Researcher: This site on a gammaproteobacterial anti-sigma factor antagonist mixes greasy helical surface with positively charged side chains. How does an 80-residue minibinder accommodate both?

The target is MSAKNGSGNRWWCSRGTGVGRDKMELTKRVLDNTVVVDIAGSLDTQTAGSAIDALQVHLDTSPDHLLINLSGLDFVSSSGLRVILRAAKRVRAYGGKMKVCGAQGMVKEVLEISGFDRLLELHDEEAQALAAF

The starting binder is NDELSEKEEALLIIFLETVQIILEDPIIENKEQAKFYKRLLKRLVSKSKNKEIKKIYKKLDKRLDRAIDIVEKEEEEEEQ

Modeller: Its first helix lies along the hydrophobic patch and offers acids to target R82 and R86, while a loop and second helix cover the region around target R92 and R118. All structures and outcomes here are computed, not measured. Each step makes swaps in the template, the best binder so far.

Researcher: Where does F15Y/I56L stand against the template?

Modeller: Far behind, as predicted. F15, in the first helix, rests on target S114, while I56, in the third, has no steady contact. The variant has no reliable placement, so I can't tell whether the added hydroxyl is responsible.

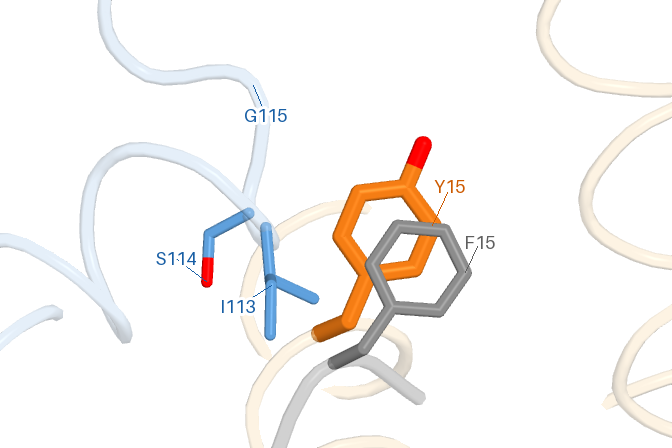
F15Y near target I113, S114 and G115, with the old side chain gray, the new one orange and target residues blue. Dashes in these pictures mark polar contacts in a single prediction; the text follows the consensus of the predictions, so the two can differ.

Researcher: Does A10S/E24M help or hurt?

Modeller: It hurts predicted binding badly. In the template's first helix, A10 touches target W11 and E24 pairs with target R82. Serine is more polar and methionine cannot form a salt bridge, but without a trustworthy pose either explanation is tentative.

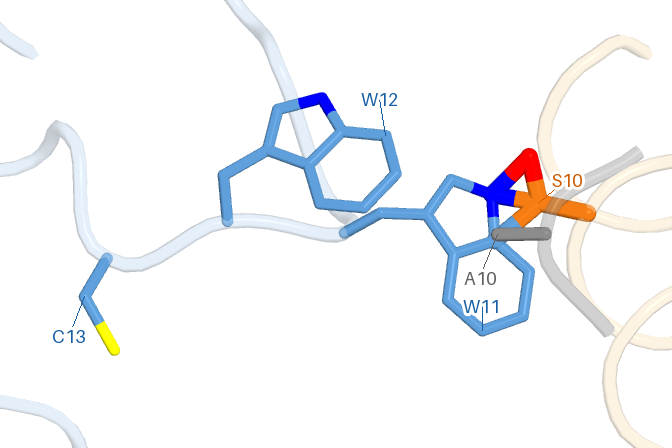
A10S near target W11, W12 and C13.

Researcher: Is binding lost with F15M/F36R?

Modeller: Yes, predicted binding declines steeply, with no settled pose. Both aromatic rings go, including the second helix's F36, which lies against target G115 and R118. An arginine there might also repel R118.

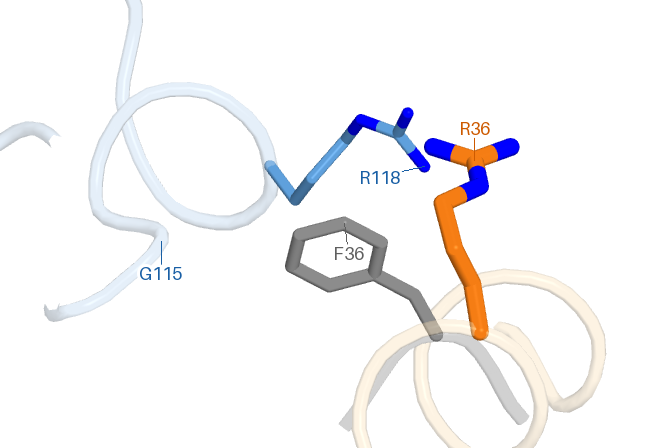
F36R near target G115 and R118, with the variant overlaid on the earlier design's pose.

Researcher: Suppose L11F/F36I were present. Would the binder be poorer?

Modeller: Yes, much poorer in the prediction, and its position is uncertain. First-helix L11 contacts target I113, where a ring may be too bulky, and isoleucine lacks F36's flat face.

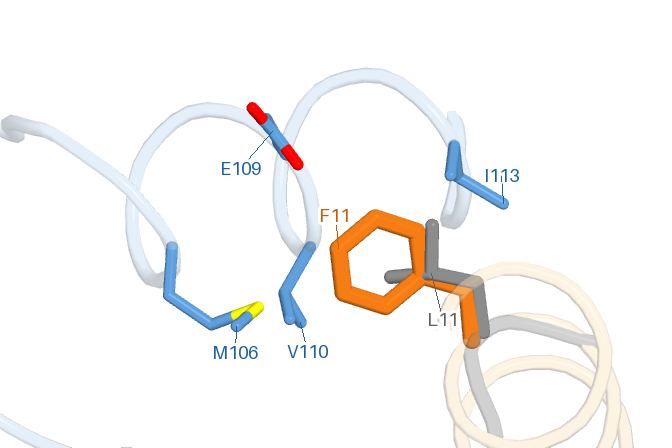
L11F near target M106, E109, V110 and I113.

Researcher: Is the effect of F15W/Y37T on affinity positive, negative or null?

Modeller: Predicted to be strongly negative, with no dependable pose. Second-helix Y37 hydrogen-bonds to the backbone of target S114 and G115 and leans on target L119. Threonine is probably too short for that, and tryptophan may crowd the same area.

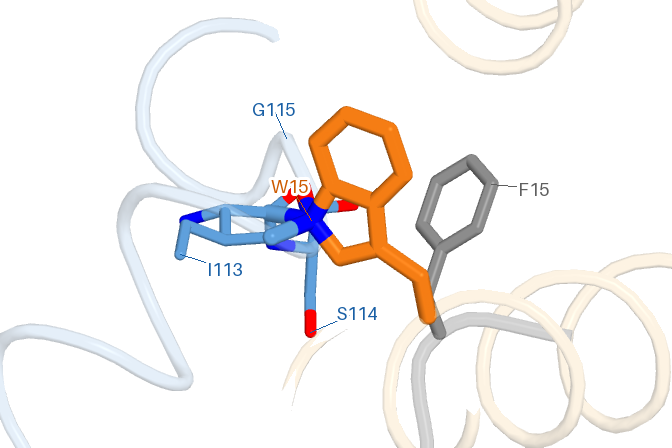
F15W near target I113, S114 and G115.

Researcher: Up, down or flat for L11A/I21F?

Modeller: Down, computationally, and the docking is unclear. Alanine shortens the side chain reaching target I113, while phenylalanine enlarges first-helix I21, which sits against target S78 and R82. Either could spoil the fit.

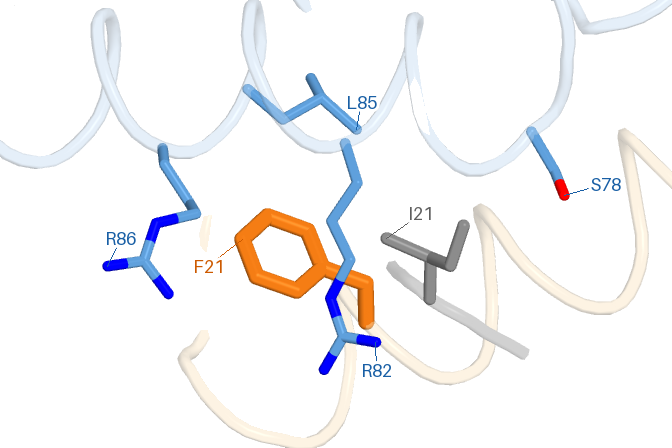
I21F near target S78, R82, L85 and R86.

Researcher: How does Q20F/F36M compare with the template?

Modeller: It is modelled far behind, without a convincing pose. First-helix Q20 has no lasting target contact. That makes the loss of F36's ring against target G115 and R118 a suspect, though an unproven one.

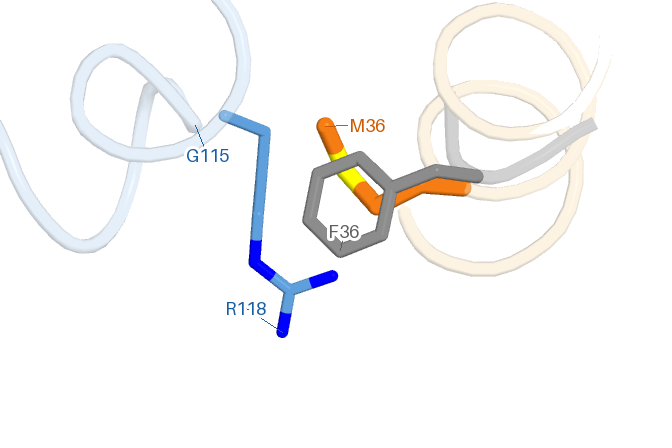
F36M near target G115 and R118.

Researcher: Help or harm from I28L/E29Q?

Modeller: A large predicted help, so this becomes the template. Both swaps are in the loop after the first helix. L28 grazes target L119, where I28 had no steady contact. Q29 still lies against target R92 but gives up the salt bridge, and binder L11 gains target M106. The binder may seat better overall, though these small changes don't explain so large a gain.

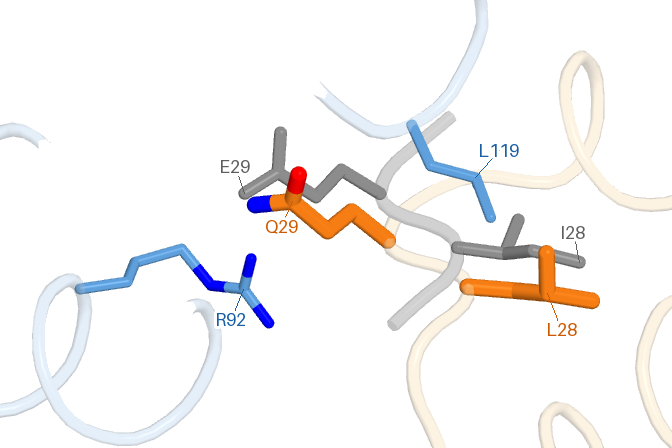
I28L/E29Q near target R92 and L119.

Researcher: Does I21Y/I22R cost binding?

Modeller: Yes, heavily by prediction, and no clear pose emerges. Tyrosine adds bulk by target S78 and R82. Arginine puts a charge where first-helix I22 meets target L119, probably a poor match for a greasy surface.

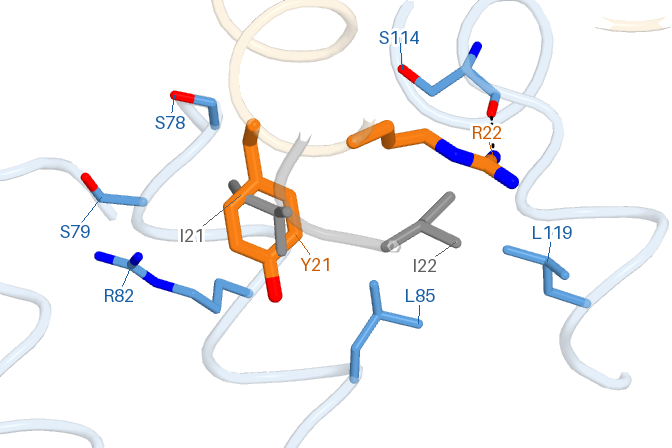
I21Y/I22R near target S78, R82, L85 and L119.

Researcher: Would E6P/D25E make a poorer binder?

Modeller: No, a better one is predicted, and both swaps carry forward. Position 6 stays off the target. At the first helix's end, D25 paired with target R82 and R86. E25 keeps both, packs against R86, and adds a salt bridge and a backbone hydrogen bond to target K89. The longer acid plausibly outweighs binder I27 losing target L85, though proline may contribute.

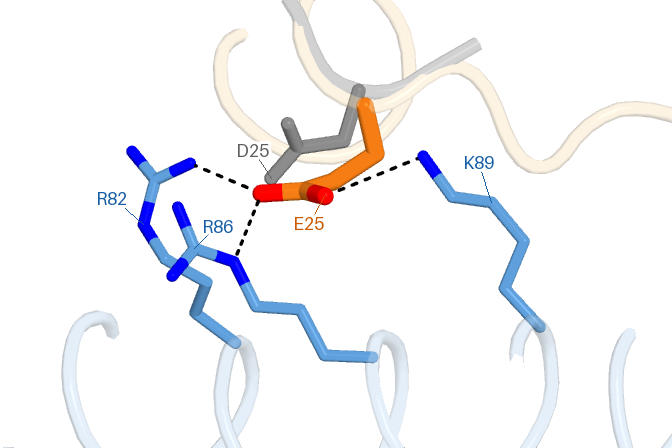
D25E near target R82, R86 and K89.

Researcher: What is the effect of L11M/E25R?

Modeller: Sharply negative for predicted affinity, with no credible pose. Arginine replaces an acid facing target R82, R86 and K89, so repulsion is likely. Methionine also alters the side chain touching target M106 and V110.

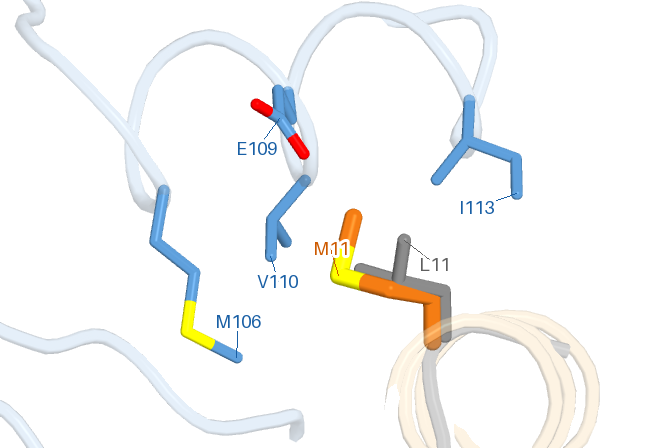
L11M near target M106, E109, V110 and I113.

Researcher: Which way does I21M/E25D move binding?

Modeller: Far down in the model. M21 keeps target R82 but trades S78 for L81. D25 retains both arginine bridges yet loses target K89. Binder I27 regains target L85, while binder L11 loses target M106. Charge alone may not suffice at 25, but the methionine could share the blame.

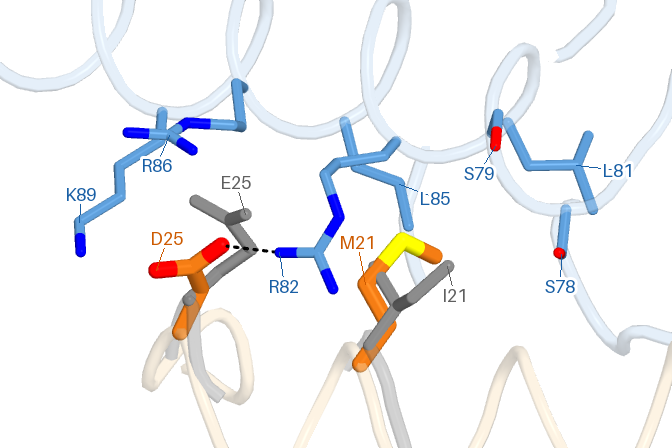
I21M/E25D near target S78, L81, R82, R86 and K89.

Researcher: Where does E9F/P26D stand?

Modeller: Ahead in the prediction, making it the new template. First-helix position 9 has no steady contact before or after, and loop position 26 still only brushes target K89. Binder E25 loses its K89 salt bridge but packs against target R82, and binder I27 recovers target L85. The benefit may be indirect, through the loop's shape.

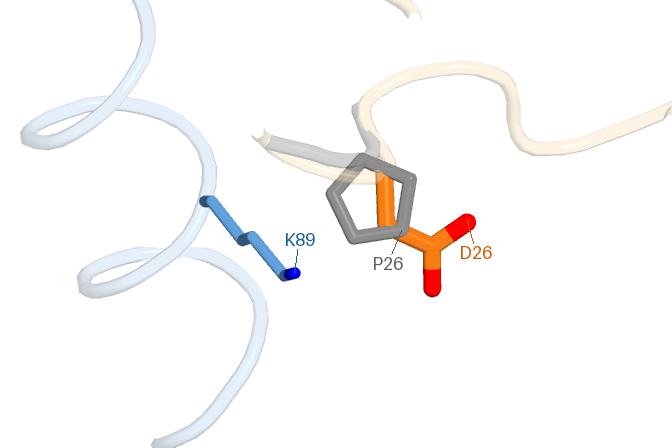
P26D near target K89.

Researcher: Does E24R/R39T help or hurt?

Modeller: Neither, as computed, so the template stays. R24 abandons the bridge to target R82, and binder E25 loses its bridge to target R86. In the second helix, T39 removes a positive charge close to target R118. These effects may cancel, or each may be minor.

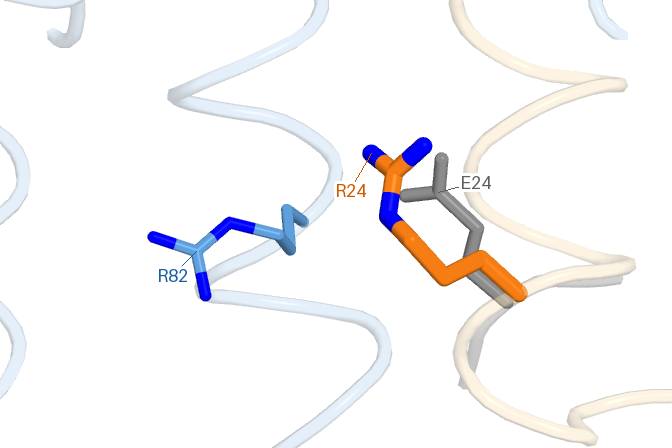
E24R near target R82.

Researcher: Is binding lost with T18V/I22L?

Modeller: No, it's predicted to be preserved, and the template is unchanged. In the first helix, T18 touches target L81, whereas V18 meets target S114 and F116. L22 keeps target L119, though binder I27 loses it. Similar-sized nonpolar side chains seem tolerated here.

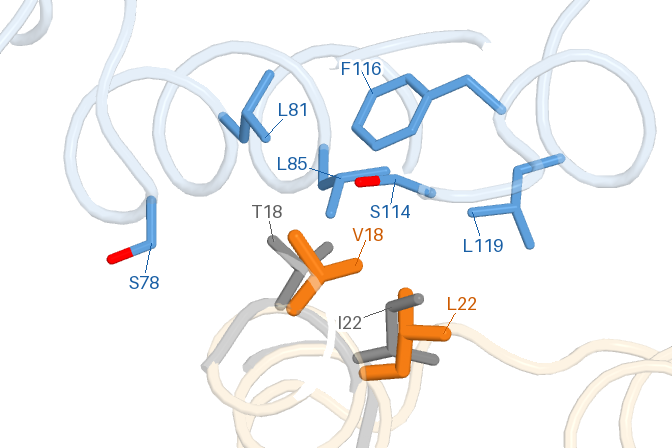
T18V/I22L near target L81, S114, F116 and L119.

Researcher: Suppose F15W/I22Y were present. A poorer binder?

Modeller: Yes, far poorer in the model, with no reliable placement. Both swaps add bulk, against target S114 and L119 respectively, and may hold the helix away.

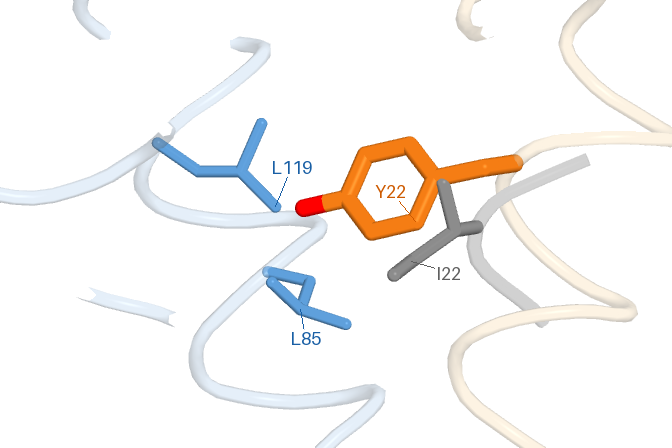
I22Y near target L85 and L119.

Researcher: And the effect of L11I/I22T?

Modeller: Strongly negative for expected affinity. I11 keeps target M106 and I113 but exchanges V110 for E109. T22 only skims target L85 and L119, where isoleucine sat against L119, and binder L44 loses target I113. The hydrophobic packing appears to loosen.

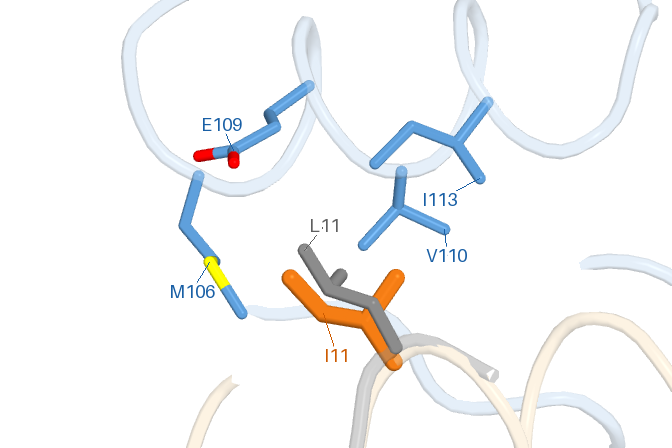
L11I near target M106, E109, V110 and I113.

Researcher: Which design comes out best overall?

Modeller: The one carrying E6P/E9F/D25E/P26D/I28L/E29Q, predicted to bind far better than the start, with a confidently modelled interface.

Its sequence is NDELSPKEFALLIIFLETVQIILEEDILQNKEQAKFYKRLLKRLVSKSKNKEIKKIYKKLDKRLDRAIDIVEKEEEEEEQ

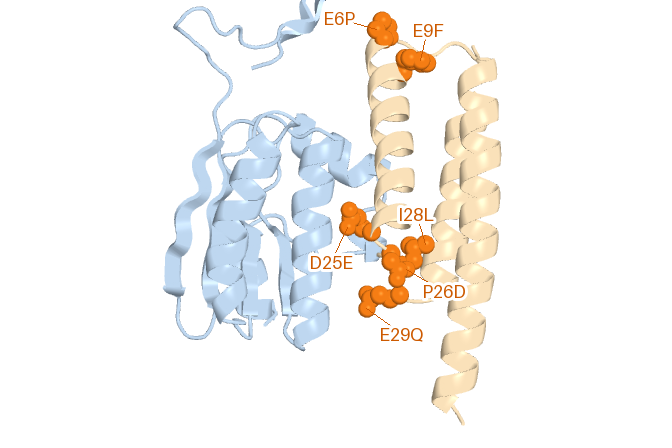
The final complex, with the target pale blue, the binder pale orange and side chains changed from the start as orange spheres.

Researcher: So what does this target want?

Modeller: The predictions favor a closely fitted hydrophobic face: binder L11 against target M106, V110 and I113, I21 against target S78 and R82, and isoleucine or leucine at 22 against target L119. They favor keeping binder F15, F36 and Y37 around target S114, G115 and R118, with the tyrosine hydrogen-bonding to backbone.

Glutamate at binder 25 suits target R82, R86 and K89, followed by a loop carrying D26, I27, L28 and Q29. The salt bridges from binder 24 and 29 look less essential.

The predictions disfavor a positive charge at 25, rings at 21 or 22, polar side chains at 22, and replacing L11 or those three aromatics. Since every swap came paired, these preferences remain inferences.